User: One methionine of the target, a bacterial class I cytochrome c, lies where the framework and loops of a nanobody binder meet.

The target sequence is: MKKHLLLILLLSLLGGQAFAEPKHGTAESWTPVRLHAALAAMPEGDVERGAQLHAALFCASCHGERGESLSRHWPALSGQRAPYTYKMMLDYRDGLRHEDARAEMMVVLARMMTEQDMADVAAFYAAQPLPGSAPLKKGHPVNDLVRRGDPQRLITPCASCHGVEGQGGRNETPSLAGQRPEYLVRTLKAFRDNTRHNDVHQGMAQFAWDLTDEEIRALADYYTR

The starting nanobody is: QVQLVESGGGSAQPGGSLRLSCAVSGSSFSIGPAGWFRQAPGKQRELVARIMAIDDSINYADSVKGRFTISRDNGWNTVYLQSNSLKPEDSAVYYCNVFFYNSATEAPGLYWGQGTQVTVSS

In silico complex, binder last:
């Protein structure tokens, strides 16, 4: 009895030393083949259960009642493409996305969700309207960068993937329309400095590499209408 | 402020049972998902079981299905993991995690307990 207590206490002390947190698991980077297979395996989402999960997981506290975000600090999720939302939840769960303290909260949450839970919330957000869309700004400083890119810096036109209005593309290419500008600035900087690297073959990281801070702010202003 | 205290760990023989408890205390909070995770030396922390406060829906890791049961008391003061038919592979530090909304700060938060060691003889 007392020897078992001492053994338990010693094991607890060893367990306390294991509190030196192991880093997030290193999942394999995405390839197009692996991503295609993962998205093909995405469960059919249940919009009503997704709405219940949105409330029960306190998503609304940061992301708004329907995912439209009432805060400068958290992204809007309403109208977001279901494959993108699903991929982001897998990336959080698997340690591919963890660029800051906000992302770390999402990591813990994603690890408590099943793939069905992820598909359900993704379906719920996709069924919501996109955040309010304002007319495109005429003569915006980054209009040429968005529409034509910059061949000198090997920057692909943003519109080729995200659309001129930021409506998103095929598969997991996210909508940017009406997103919070502070989130877009933070995210582009995270891609540029490689603290966020969950993109396939570092595609967004490569496009962000040579963006200036001024261009990043201007791109955020361009798309978050 | 929320506090989580795990208990009920210890040594067991193969085929034995342990009941882990996670005491949840504090004021001005609402609980979302609650889960039990475990971490063996050199491995990632993995989900064992989780229960949702909204509808009591439960999910288990494949490695524990049919052997472990997650539950909670009526007031969500304690979350339990009944661990039956224990195997040496179940040896790990077990952590309780709760995702909650703190009405005083009007923000969601997450909290981990200190962990409780489970050791199953080989």
């Amino acid at each position: 009895m007392k020897k078992h207590l001492l053994l338990i206490l010693l094991l607890s002390l060893l367990g306390g030393q294991a509190f030196a947190e192991p880093k997030h698991g290193t999942a394999e980077s995405w390839t197009p083949v692996r991503l295609h297979a993962a998205l093909a395996a995405m469960p059919e989402g249940d919009v009503e259960r997704g709405a219940q999960l949105h409330a029960a997981l306190f998503c609304a506290s940061c992301h708004g009642e329907r995912g439209e975000s009432l805060s400068r600090h958290w992204p809007a999720l309403s109208g977001q493409r279901a494959p993108y939302t699903y991929k982001m939840m897998l990336d959080y769960r698997d340690g591919l996305r963890h660029e800051d303290a906000r992302a770390e909260m999402m990591v813990v949450l994603a690890r408590m969700m099943t793939e069905q839970d992820m598909a359900d919330v993704a379906a719920f957000y996709a069924a919501q309207p996109l955040p309010g869309s304002a007319p495109l700004k005429k003569g915006h400083p980054v209009n040429d960068l968005v529409r034509r890119g910059d061949p000198q810096r090997l920057i692909t036109p943003c519109a080729s993937c995200h659309g001129v209005e930021g409506q998103g593309g095929r598969n997991e290419t996210p909508s940017l329309a009406g997103q919070r500008p502070e989130y877009l600035v933070r995210t582009l900087k995270a891609f540029r400095d490689n603290t966020r690297h969950n993109d396939v073959h570092q595609g967004m990281a490569q496009f962000a590499w040579d963006l200036t801070d001024e261009e990043i702010r201007a791109l955020a202003d361009y798309y978050t209408r | 402020q929320v506090q989580l205290v795990e208990s009920g760990g210890g040594s067991a023989q193969p085929g034995g049972s342990l009941r882990l408890s996670c005491a949840v205390s504090g004021s001005s909070f609402s609980i979302g998902p609650a889960g039990w995770f475990r971490q063996a030396p050199g491995k990632q922390r993995e989900l064992v079981a989780r229960i949702m406060a909204i509808d009591d829906s439960i999910n288990y890791a494949d490695s524990v299905k049919g052997r472990f049961t997650i539950s909670r008391d009526n007031g969500w003061n304690t979350v339990y993991l009944q661990s039956n038919s224990l195997k040496p592979e179940d040896s790990a530090v077990y952590y309780c995690n709760v995702f909650f909304y703190n009405s005083a700060t009007e923000a969601p938060g997450l909290y981990w307990g200190q962990g409780t060691q489970v050791t199953v003889s080989s």

How should I read the results?

Advisor: All structures and binding effects are computed, not measured. Numbering is sequential along each chain, and that methionine is Met112. Each candidate substitutes a binder residue and is compared with the reference, the best design so far.

User: In CDR3, Phe100 grazes the target's Phe58. Is the effect of F100K on affinity positive, negative or null?

Advisor: Negative, as predicted. No reliable pose emerges; a charge may suit this aromatic neighborhood poorly.

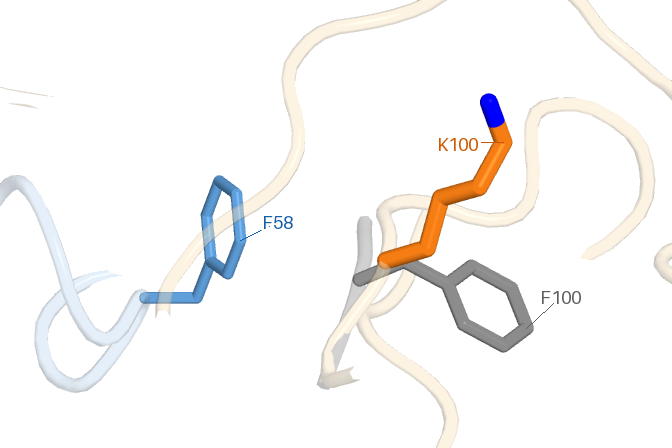
F100K beside Phe58, with the old side chain gray, the new one orange and the target blue. In every panel, a dashed line is a polar contact in that particular model; the text goes by what most predictions agree on, which may be fewer bonds.

User: Gly32 in CDR1 brushes the target's Ala56 and Phe58. What does G32V do to binding?

Advisor: It weakens predicted binding and leaves the pose uncertain. There may be little room for a side chain.

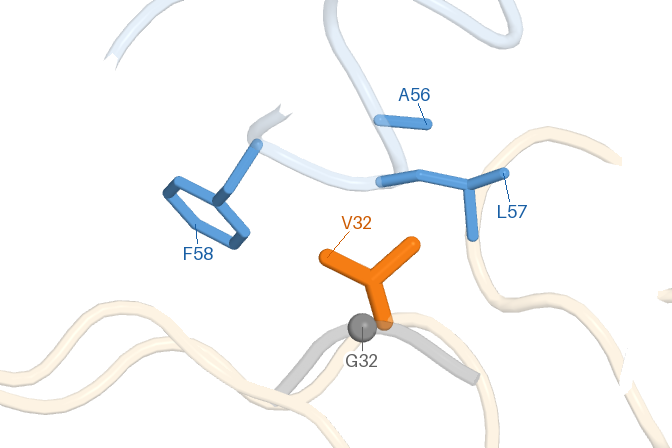
G32V with target Ala56, Leu57 and Phe58.

User: Ser30, also in CDR1, rests on the target's Phe58. What is the net effect of S30V?

Advisor: A net loss in modelled binding, without a dependable pose. Perhaps this loop edge prefers something small and polar.

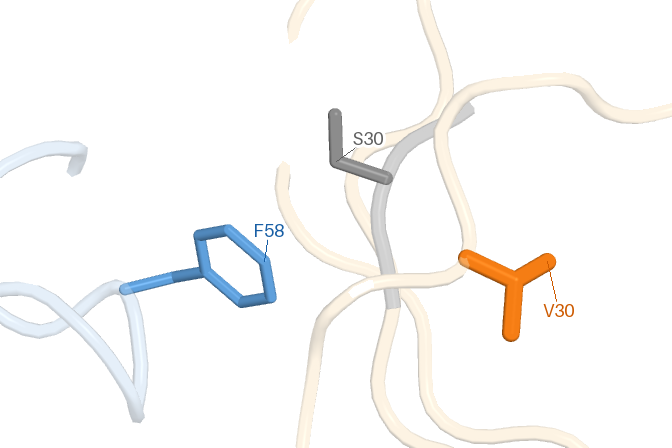
S30V near target Phe58.

User: Met52 in CDR2 lies against the target's Leu57. Does M52I make a weaker binder?

Advisor: No, predicted binding is about unchanged. Isoleucine keeps that hydrophobic contact, though binder Ser30 leaves Phe58. Methionine stays.

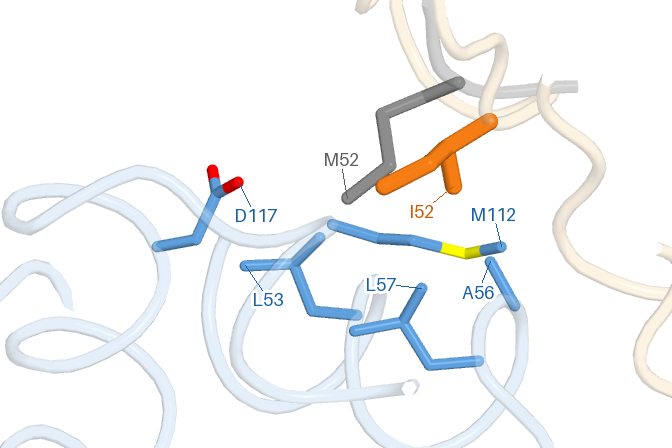
M52I among target Leu53, Ala56 and Leu57.

User: Phe99 in CDR3 packs against the target's Met105 and Leu109. Is F99G an upgrade?

Advisor: No, a predicted downgrade, with no trustworthy pose. Removing the ring probably leaves a hydrophobic patch uncovered.

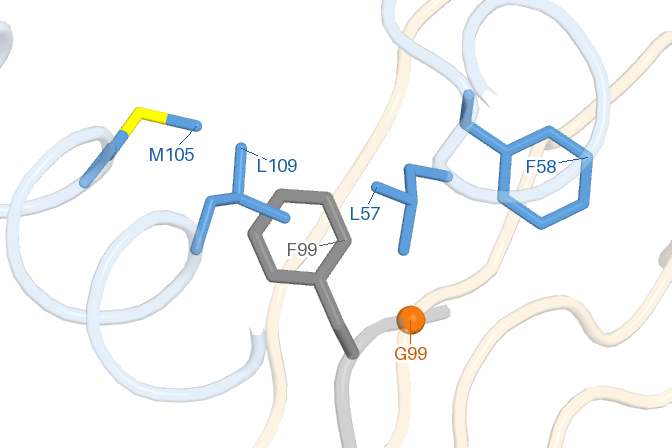
F99G with target Met105 and Leu109.

User: Which way does F99S, replacing that same ring, move affinity?

Advisor: Downward, in the prediction, and the pose is again unsettled. A small hydroxyl seems no replacement for nonpolar bulk.

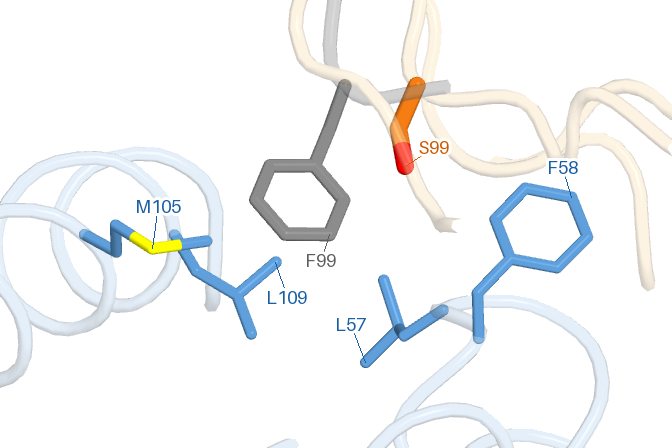
F99S with target Met105 and Leu109.

User: Leu110 in CDR3 contacts the target's Met105 and Val108. What does L110S do?

Advisor: It strengthens predicted binding and becomes the reference. Serine only skims Val108, and binder Ile54 loses the target's Gln52, so the contacts don't explain the gain.

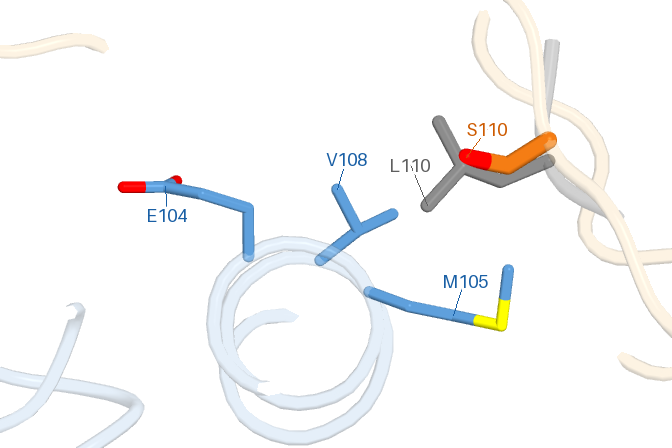
L110S near target Glu104, Met105 and Val108.

User: Back at Gly32, which lightly touches the target's Ala56 and Phe58, what is the net effect of G32K?

Advisor: A large predicted loss, with no clear pose. Valine and lysine both fare badly, suggesting that this position needs glycine's small size or backbone freedom.

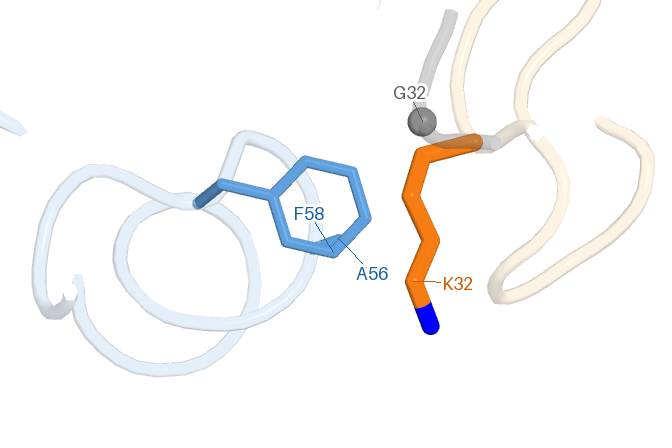
G32K near target Ala56 and Phe58.

User: Phe99 now meets the target's Phe58, Met105 and Leu109. Does F99W weaken the binder?

Advisor: No, it is predicted to be much stronger, and becomes the reference. Tryptophan packs against Leu57, Phe58, Val108 and Leu109 and hydrogen-bonds to the Leu57 backbone. The Met105 contact goes, as does binder Asn97's with Met112. The larger ring probably fills the patch better while its NH supplies a polar anchor.

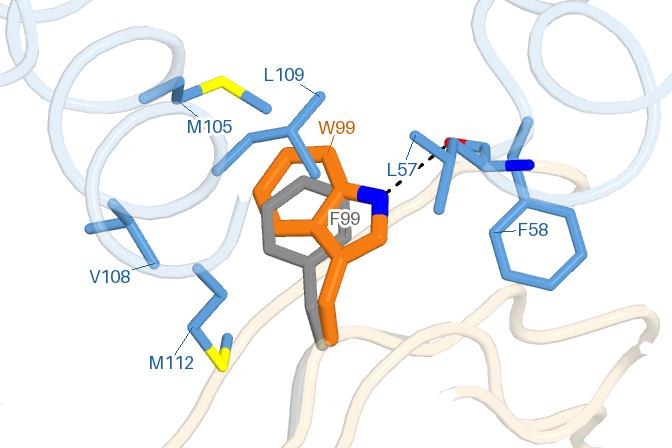
F99W among target Leu57, Phe58, Val108 and Leu109.

User: Arg50 in CDR2 leans on the target's Met112 and forms a salt bridge with its Asp117. Is R50K an upgrade?

Advisor: No, a steep predicted downgrade. Lysine keeps the salt bridge and hydrogen-bonds to the Met112 backbone, but loses the packing. Charge alone seems insufficient; arginine's broad, flat guanidinium may matter.

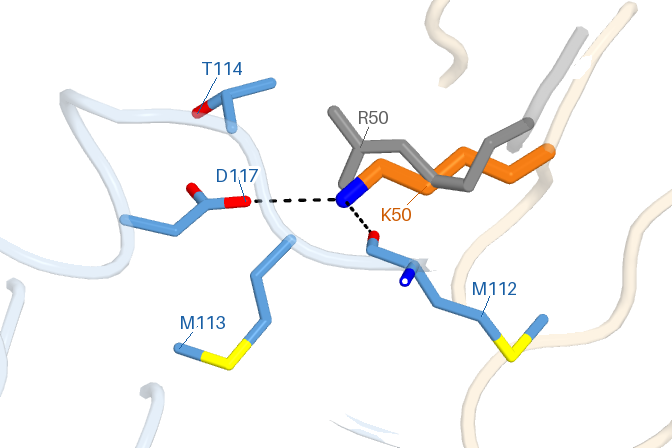
R50K with target Met112 and Asp117.

User: Pro33 in CDR1 sits against the target's Leu57 and Met112. How does P33V affect affinity?

Advisor: The predicted effect is positive, making this the reference. Valine keeps both contacts. Binder Met52 gains the target's Leu53 and binder Asp55 forms a salt bridge with its Arg49, while Ser30 leaves Phe58. Releasing proline's backbone constraint may let neighboring CDR2 settle closer.

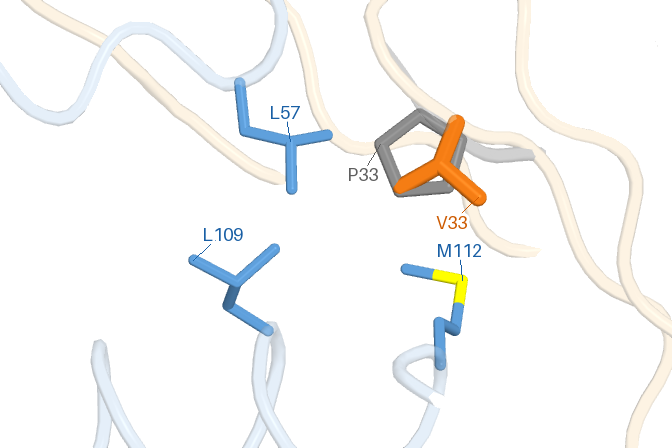
P33V with target Leu57, Leu109 and Met112.

User: Tyr101 in CDR3 touches the target's Phe58 and Ser61. What does Y101L do?

Advisor: It weakens modelled binding. Leucine holds Phe58 but loses Ser61, although binder Ser30 returns to Phe58. Tyrosine's reach probably helps.

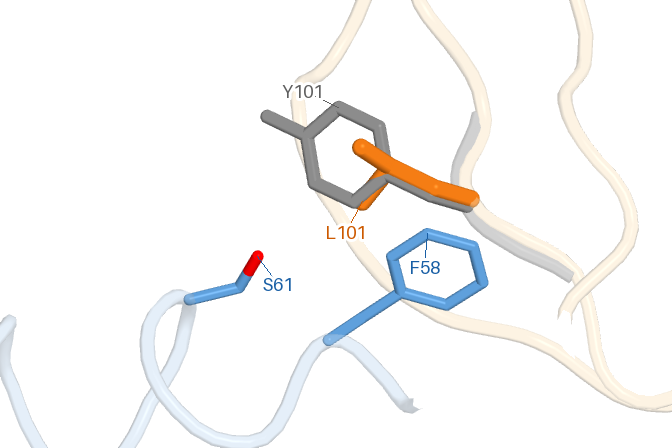
Y101L with target Phe58 and Ser61.

User: Phe100 still only grazes the target's Phe58. What is the net effect of F100Y?

Advisor: Essentially none is predicted, so phenylalanine stays. Tyrosine grazes it likewise, and binder Ser110 settles onto the target's Val108. Unlike lysine, it preserves the ring, which may explain the tolerance.

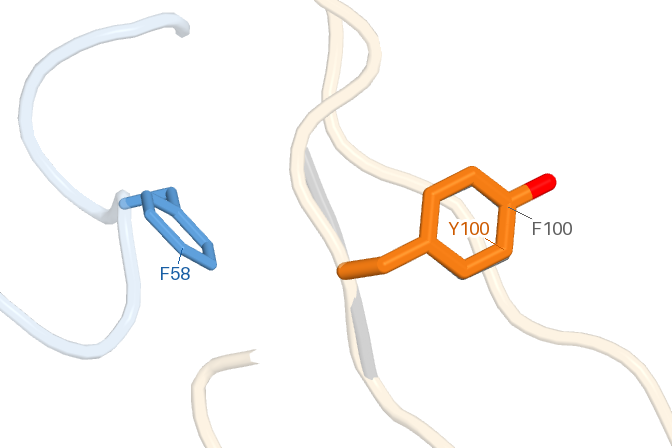
F100Y beside target Phe58.

User: Asn102 in CDR3 has no lasting target contact. Does N102D make a weaker binder?

Advisor: No, expected binding holds steady, and the reference stands. Aspartate also finds no partner, probably why its charge matters little. Binder Ser30 and Trp99 pick up the target's Phe58 and Met105, respectively.

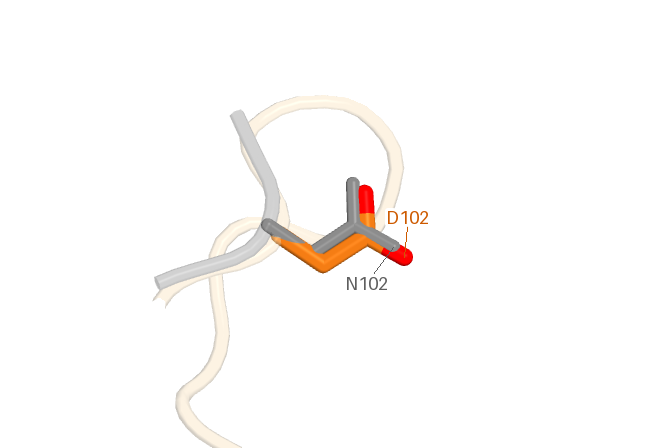
N102D, with no target residue close enough to draw.

User: Ala34 in CDR1 just reaches the target's Met112. Is A34I an upgrade?

Advisor: No, a predicted sideways move, so alanine remains. Isoleucine touches Met112 just as faintly, suggesting its bulk points elsewhere; binder Ser30 regains Phe58.

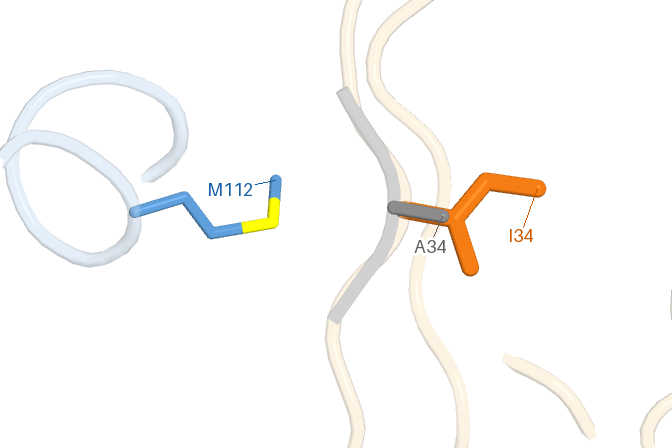
A34I near target Met112.

User: Neighboring Gly35 also skims the target's Met112. Is G35I positive, negative or null for affinity?

Advisor: Negative, in the model. Isoleucine and binder Trp99 both press on Met112, but the pose shifts. The binder loses Phe37's contact with Met112, Asn59's with Thr114, and Arg45's backbone hydrogen bond to Arg111. The added bulk probably pushes the framework out of place.

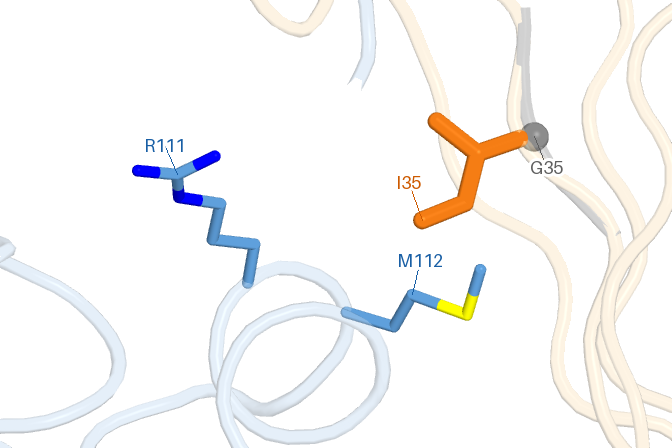
G35I with target Arg111 and Met112.

User: Returning to Tyr101, against the target's Phe58 and Ser61, what does Y101N do?

Advisor: It lowers predicted binding. Asparagine keeps Phe58 and loses Ser61, though binder Trp99 gains the target's Met105. As with leucine, the shorter side chain apparently cannot span both.

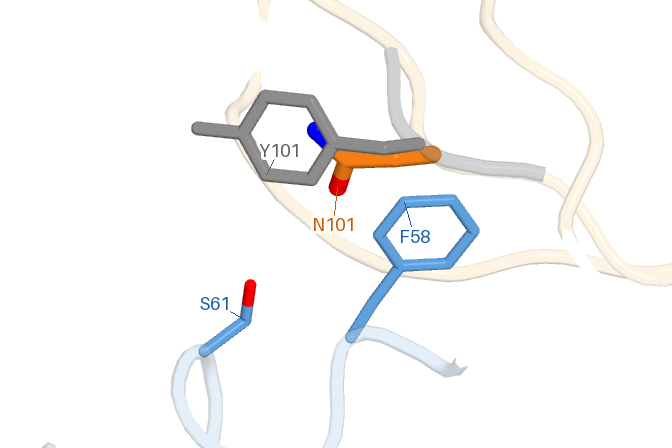
Y101N with target Phe58 and Ser61.

User: Which design is best overall?

Advisor: P33V/F99W/L110S, which has a confidently modelled interface and is predicted to bind far better than the start.

Its sequence is: QVQLVESGGGSAQPGGSLRLSCAVSGSSFSIGVAGWFRQAPGKQRELVARIMAIDDSINYADSVKGRFTISRDNGWNTVYLQSNSLKPEDSAVYYCNVWFYNSATEAPGSYWGQGTQVTVSS

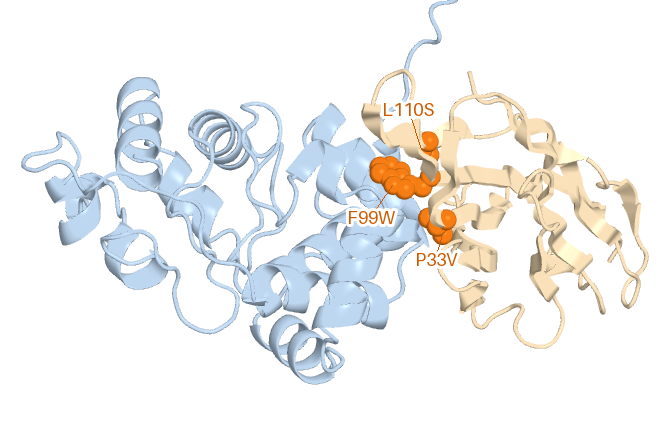
The final complex, with the target pale blue, the binder pale orange and the changed side chains as orange spheres.

User: What does this target want from a binder?

Advisor: The predictions favor covering its hydrophobic surface around Leu57, Phe58, Val108, Leu109 and Met112. On the binder, that means a large aromatic at 99, preferably tryptophan with its hydrogen bond, valine at 33, a nonpolar residue at 52, and framework Phe37 against Arg111 and Met112. Around the rim, they favor arginine at 50 for both Met112 packing and the Asp117 salt bridge, tyrosine at 101 spanning Phe58 and Ser61, and serine over leucine at 110. Binder Asp55 pairs with the target's Arg49, though no substitution tests it.

They disfavor replacing the glycines at 32 and 35 with bulkier residues, shrinking 99 or 101, lysine at 50 or 100, and valine at 30. Added contacts do not guarantee a predicted gain, particularly when they disturb the pose.